A tryptophan on a surface loop, just ahead of the catalytic CGPC motif, was the landmark of this site on Entomospira thioredoxin. The binder was a helical minibinder of 71 residues. All the structures and binding effects described here were computed, and nothing was measured.

Target sequence: MVKHLTKETFQAAIDEDKLTMVDFWAEWCGPCRMLGPVLDDIAKTMSDKVSVCKVNTDLEQELAMRYNISSIPCVIYFRKGEALRASLGFKPKENFVKEIDELLGK

Starting binder: SYNKTYWRNFKKFFDYYFEKYGEKKIEEDPELKRLFDEFKEILEKGDEDDEEAIEELFELKQELIEYMRSL

Folding the sequences together gives this model.
Amino acid sequence: MVKHLTKETFQAAIDEDKLTMVDFWAEWCGPCRMLGPVLDDIAKTMSDKVSVCKVNTDLEQELAMRYNISSIPCVIYFRKGEALRASLGFKPKENFVKEIDELLGK
Amino acid sequence: SYNKTYWRNFKKFFDYYFEKYGEKKIEEDPELKRLFDEFKEILEKGDEDDEEAIEELFELKQELIEYMRSL
């Protein structure tokens, strides 16, 4: 299940030992809306490997500024509070699966 | 730079919501009209390197989002 994070819930989500991917998006961003179904599928089929979260950058401007989010969609991977990698732009599921496996296996 | 990307995003934000409501509905709601007009004026007269303009747009965006959510 994809979790929608706010300023109040963000830190707890990224502090987990489990790999967490956070999608920074906005309503006006066409490619962001296309990415939604891709992330829904990852959340459903890879729940044992990764937690999938979203941050609406229009509603959470402080979070977006904190991570210097300007180009969207932007997916940042976290583990134990640490940002591990950023993935910019729309990508199909296969690209995210590869990134997830690399972060877990390496 | 971040300022150039922010400026482009503000234009996309404006265009998306302006089209979503439409000119007639915006003109019929004085607060929507005020907020859209102020946003548009800064985008047209400002400069993507003007950090005060960028700060004003962030504030206006937040106000506009709050007002739209109240509708």

That tryptophan, the target's W28, lay against N9, K12, F13 and Y16 on the binder's first helix. The same helix reached the target's N68 and S70 through Y2, T5 and Y6. The binder's fourth helix set F58, K61, I65 and R69 against a second target patch, made of D58 and L59 in a loop and Q61 and M65 in a helix. A script chose the swaps, always in the binder, and each round was built on and compared with the incumbent, the best design so far.

Round 1 tried F13L/Q62F. F13 had packed against the target's W28 and D58, while Q62 only grazed the target's Q61. Predicted affinity was far lower, and the variant had no reliable pose. Leucine may have been a poor substitute for a broad ring beside the tryptophan, though the bulky new F62 could also have interfered.

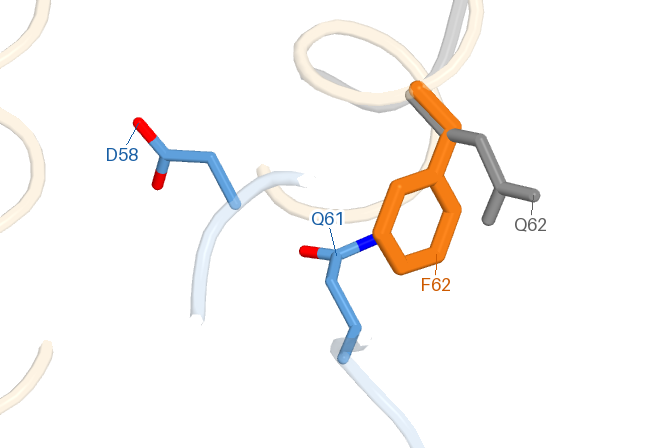
Q62F near the target's D58 and Q61, overlaid on the incumbent's pose, with the old side chain gray, the new one orange and target residues blue. Here and below, any dashes link polar atoms that lie close in one sampled model; some don't hold up in repeat predictions, and the text doesn't count them.

In round 2, F13Q/Y16M replaced both F13 and the tyrosine one turn along, which had rested on the target's E27 and W28. The pair gave much lower predicted affinity. No dependable binding mode emerged, plausibly because two rings around W28 had given way to flexible chains with less flat surface to offer.

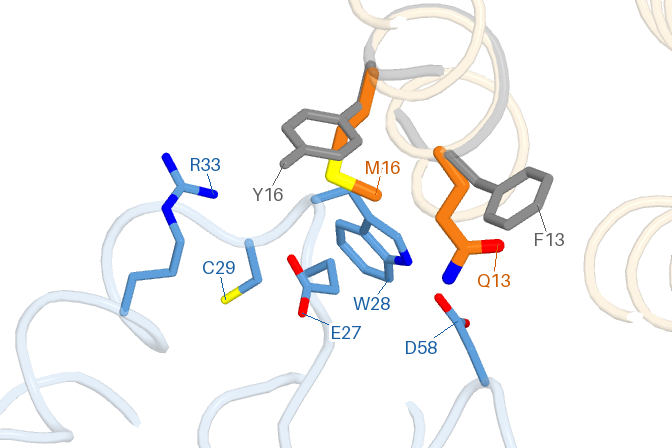
F13Q/Y16M overlaid on the incumbent's pose, with the target's E27, W28 and D58.

Round 3 combined K12I/R69K. K12 had leaned on the target's W28, and R69, on the fourth helix, on its L59. Affinity was predicted to be lower, and the placement of the binder became uncertain. Branched isoleucine may have fitted the tryptophan less well than a pliable lysine, but the shorter side chain at 69 could not be excluded as a cause.

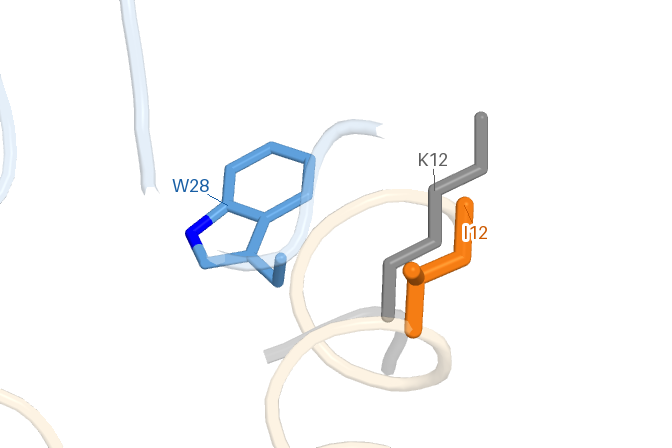
K12I beside the target's W28.

Y6K/R69M followed in round 4, altering a tyrosine that had touched the target's S70 and the arginine on L59. Predicted affinity was essentially unchanged, and the starting design stayed the incumbent. K6 found no stable partner, whereas M69 still packed on L59. That suggested the leucine mainly needed a long aliphatic neighbor, and that the tyrosine contact was worth little, unless the two effects cancelled.

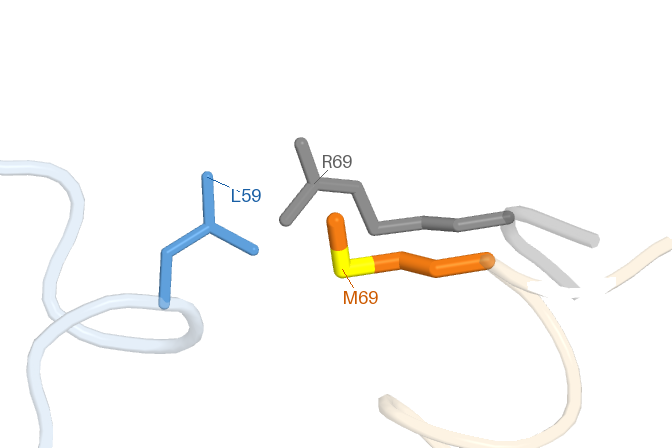
R69M next to the target's L59.

Round 5 brought Q62N/I65E to the fourth helix, where Q62 had brushed the target's Q61 and I65 had packed on its D58. The result was far lower predicted affinity, with no trustworthy pose. A glutamate at 65 would have put one carboxylate beside another, so repulsion from D58 was a reasonable suspect, although that swap was never tested alone.

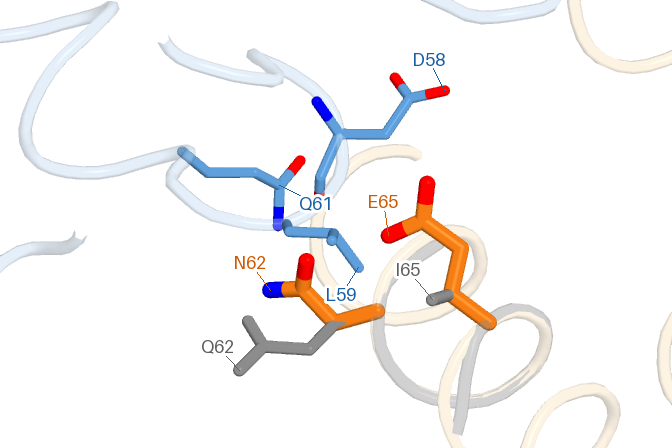
Q62N/I65E overlaid on the incumbent's pose, near the target's D58, L59 and Q61.

Round 6 paired R8Q/F13K. R8 had made no lasting contact with the target, and F13 had bridged its W28 and D58. Predicted affinity came out much lower, and the complex could not be modelled with confidence. Lysine might in principle have paired with the aspartate, but all three variants lacking F13 had fared badly, which pointed to a need for the ring.

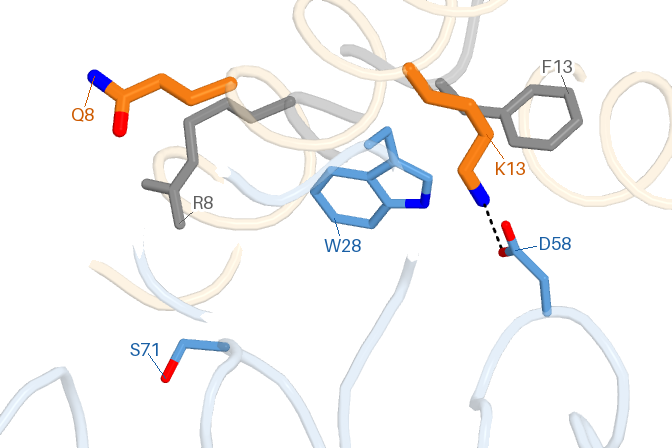
R8Q/F13K with the target's W28, D58 and S71.

The swaps in round 7 were N9Q/K12L. Both original residues had touched the target's W28, and N9 had also hydrogen-bonded to the backbone of its S70. This variant had lower predicted affinity. Q9 and L12 kept all of those contacts, but the binder's Y6 came away from S70. The longer amide may have nudged the helix, or leucine may have sat awkwardly on the tryptophan.

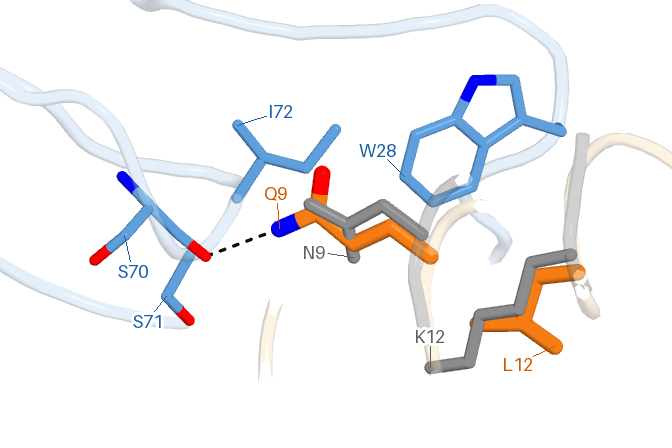
N9Q/K12L among the target's W28, S70, S71 and I72.

Round 8 tested K61Y/R69M. The binder's K61 had packed on the target's D58 and Q61, with a salt bridge to the first and a hydrogen bond to the second, and R69 had lain on L59. Far lower affinity was predicted, without a convincing pose. Since R69M had been tolerated in round 4, suspicion fell on the tyrosine, which was bulky and had no positive charge for the aspartate.

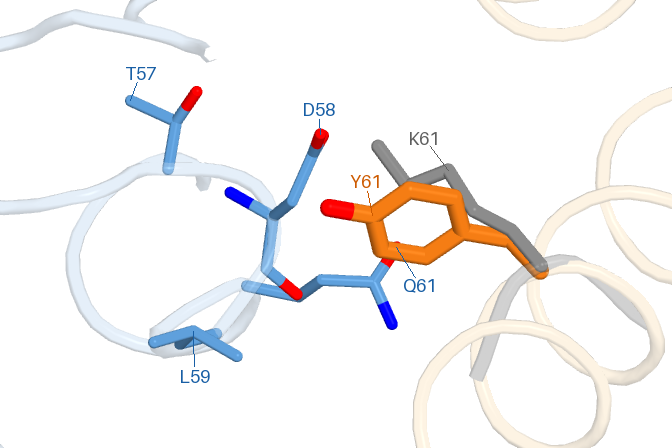
K61Y overlaid on the incumbent's pose, by the target's D58, L59 and Q61.

Round 9 introduced Y2R/D49S. Y2 had rested against the target's N68, and D49 sat in a binder loop with no persistent target contact. Predicted affinity was higher, and this design became the incumbent. R2 kept the packing on N68 and added a hydrogen bond to it, while S49 stayed clear of the target. A long, flexible chain probably suited this polar edge, though an indirect contribution from S49 remained possible.

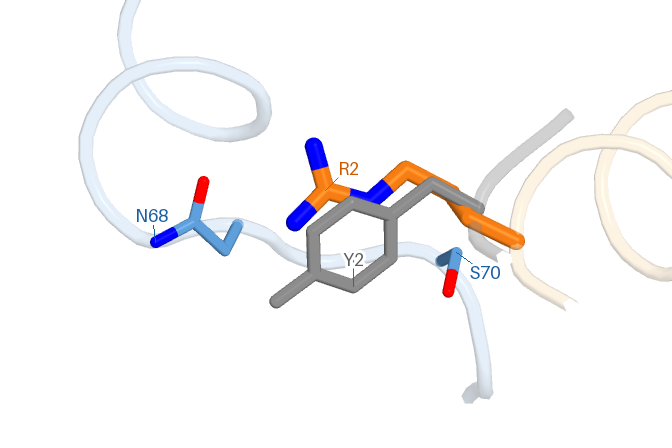
Y2R with the target's N68 and S70.

In round 10, N9I/Y16R changed the asparagine that had touched the target's W28 and bonded to its S70 backbone, along with the tyrosine on E27 and W28. Predicted affinity ended up far lower, and no pose was well defined. An isoleucine side chain cannot make that hydrogen bond, and any attraction between arginine and E27 apparently failed to offset the combined losses.

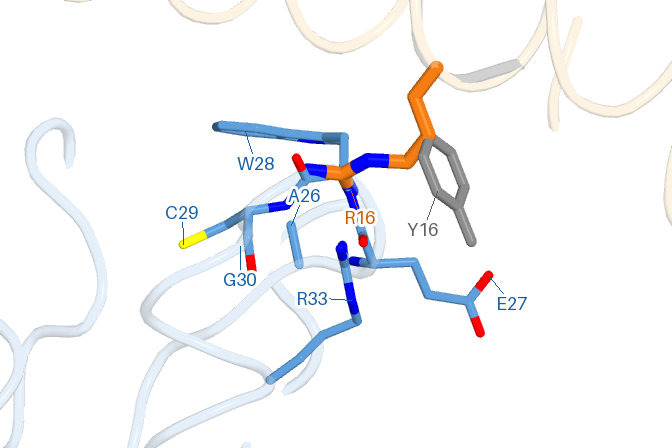
N9I/Y16R's position 16 overlaid on the incumbent's pose, near the target's E27, W28 and R33.

Round 11 used N9Q/Y17L, revisiting the residue between the target's W28 and S70 and replacing a tyrosine that only skimmed its E27. Much lower predicted affinity followed, with the binder's position left unresolved. Glutamine had preserved the hydrogen bond in round 7, so the contacts offered no simple explanation. Its extra length may have been a burden, or the ring at 17 may have helped support the binder's own fold.

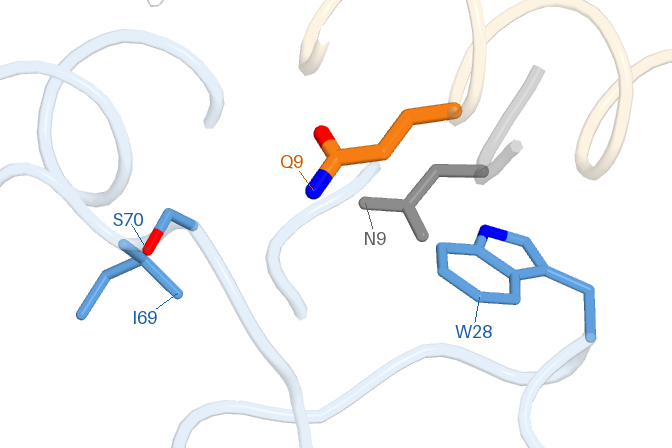
N9Q beside the target's W28, I69 and S70.

Round 12 made Y6K/F58I. Y6 had packed on the target's S70. The binder's F58, which had met the target's M65 in the starting design, just brushed its Q61 in the incumbent. Affinity was predicted to be far lower. K6 again lacked a steady partner, I58 still grazed Q61, and the binder's K61 stopped packing on that glutamine. With Y6K tolerated earlier, F58I was the likelier cause, perhaps because the ring had braced the neighboring lysine.

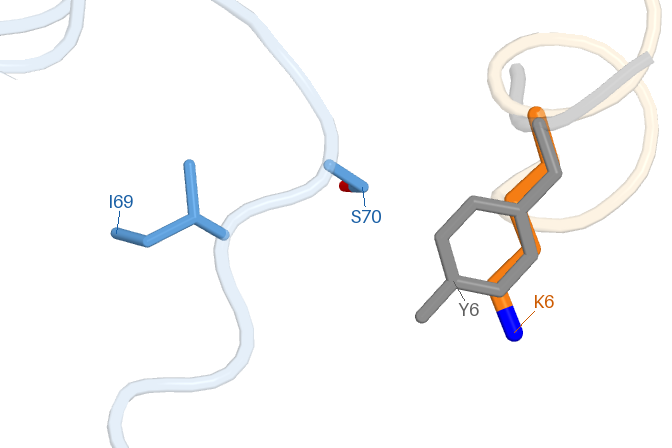
Y6K near the target's I69 and S70.

Y16V/Y17R, in round 13, exchanged adjacent tyrosines, the first lying on the target's E27 and W28 and the second at the fringe of E27. The calculation gave far lower affinity and no credible pose. Valine was probably too short to cover the tryptophan, and it is also a weak helix former. Like the other variants lacking Y16, however, this one carried a second swap.

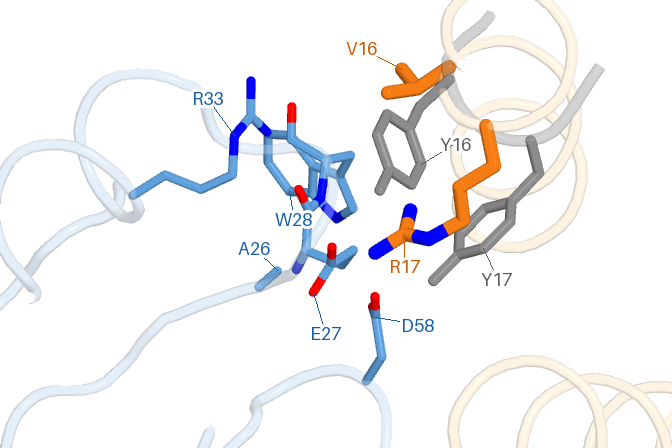
Y16V/Y17R with the target's E27, W28, R33 and D58.

Round 14 turned to I65Y/R69A, at the residues that had packed on the target's D58 and L59, respectively. Predicted affinity was much lower, and the model settled on no clear arrangement. Tyrosine may have crowded the loop, while alanine would hardly have reached the leucine that both arginine and methionine had touched.

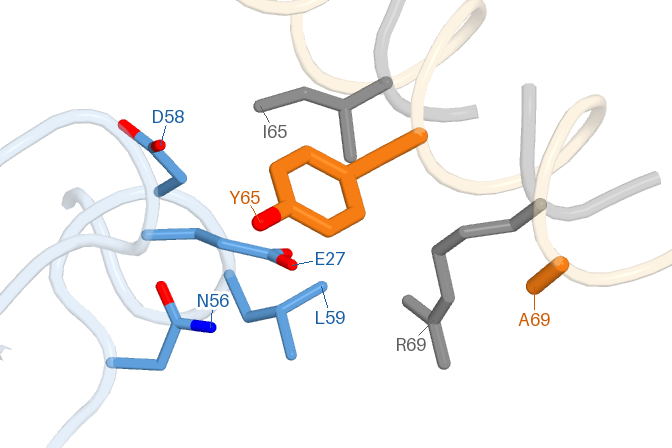
I65Y/R69A facing the target's N56, D58 and L59.

Round 15 tried K12S/Y17W, replacing the lysine on the target's W28 and the tyrosine that skimmed its E27. The pair had higher predicted affinity and took over as the incumbent. S12 still touched W28, and W17 now packed properly against E27. The larger indole plausibly closed a gap, and a small residue at 12 may have left the target's tryptophan more room than isoleucine or leucine had. Their contributions could not be separated.

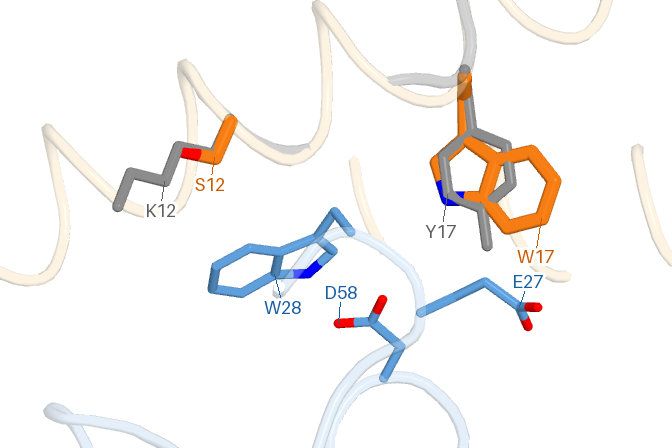
K12S/Y17W with the target's E27, W28 and D58.

In round 16 the swaps were K61N/Q62S. In the incumbent, K61 had packed on and formed a salt bridge with the target's D58, and Q62 had hydrogen-bonded to its Q61. Predicted affinity was far lower. Both N61 and S62 made hydrogen bonds to the target's Q61, but position 61 no longer engaged D58. As with the tyrosine tried there, the likely lesson was that a neutral side chain could not replace the charge pair.

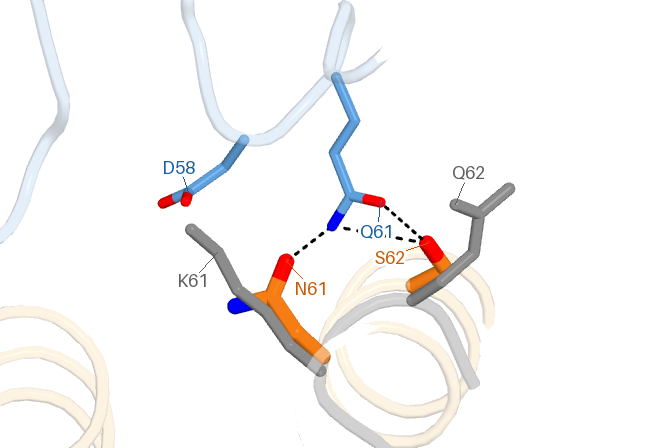
K61N/Q62S opposite the target's D58 and Q61.

Round 17 tested R2M/T5N at the start of the first helix. R2 had been packing on the target's N68, no longer with a hydrogen bond, and T5 on its S70. Higher affinity was predicted, making this the incumbent. M2 spanned both N68 and S70, and N5 added a hydrogen bond to S70 while keeping the packing. Either could have supplied the gain, and position 2 seemed to need reach and flexibility more than charge.

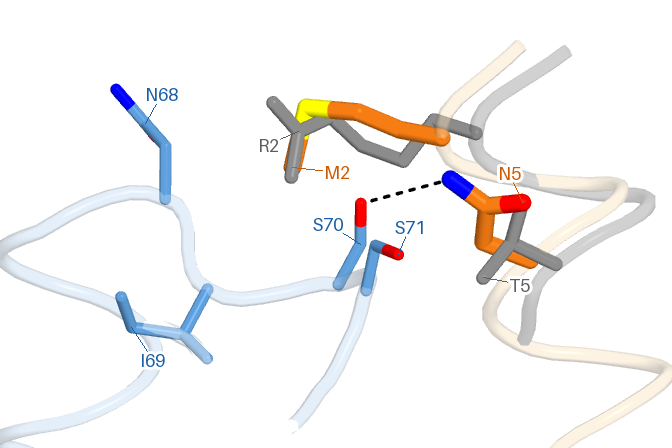
R2M/T5N along the target's N68, I69, S70 and S71.

That design was the best overall. It carried Y2M/T5N/K12S/Y17W/D49S relative to the start, with a confidently modelled interface and far higher predicted affinity.

Final binder: SMNKNYWRNFKSFFDYWFEKYGEKKIEEDPELKRLFDEFKEILEKGDESDEEAIEELFELKQELIEYMRSL

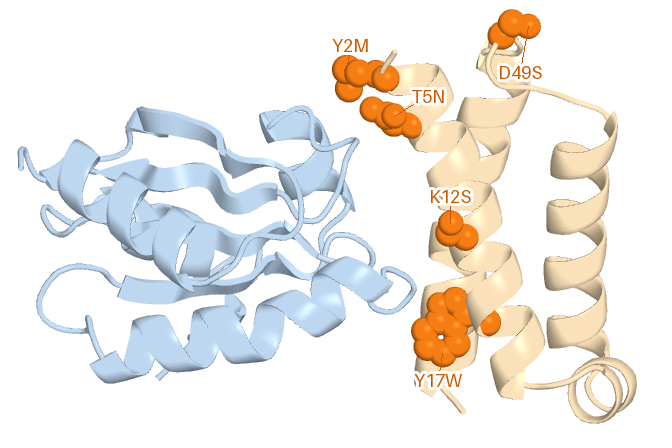
The whole final complex, with the target pale blue, the binder pale orange and the side chains that differ from the start as orange spheres.

Because the swaps came in pairs, the preferences at single positions remained inferences. Around the target's W28, the predictions favored keeping the binder's aromatic F13 and Y16, with N9 as a short amide bonded to the target's S70 backbone. At the target's D58, they favored the positive charge of the binder's K61, flanked by its aromatic F58 and compact, hydrophobic I65. The binder's Q62 offered a hydrogen bond to the target's Q61, and a long side chain at 69, arginine or methionine, covered the target's L59.

The predicted gains came around that core: serine at 12 together with tryptophan at 17 by the target's W28 and E27, and a flexible chain at 2 with a hydrogen-bonding asparagine at 5 by its N68 and S70. The predictions argued against removing the rings at 13, 16 or 58, altering the asparagine at 9, placing branched hydrophobic residues at 12, neutralizing position 61, or putting an acid or a large ring at 65 beside the target's aspartate.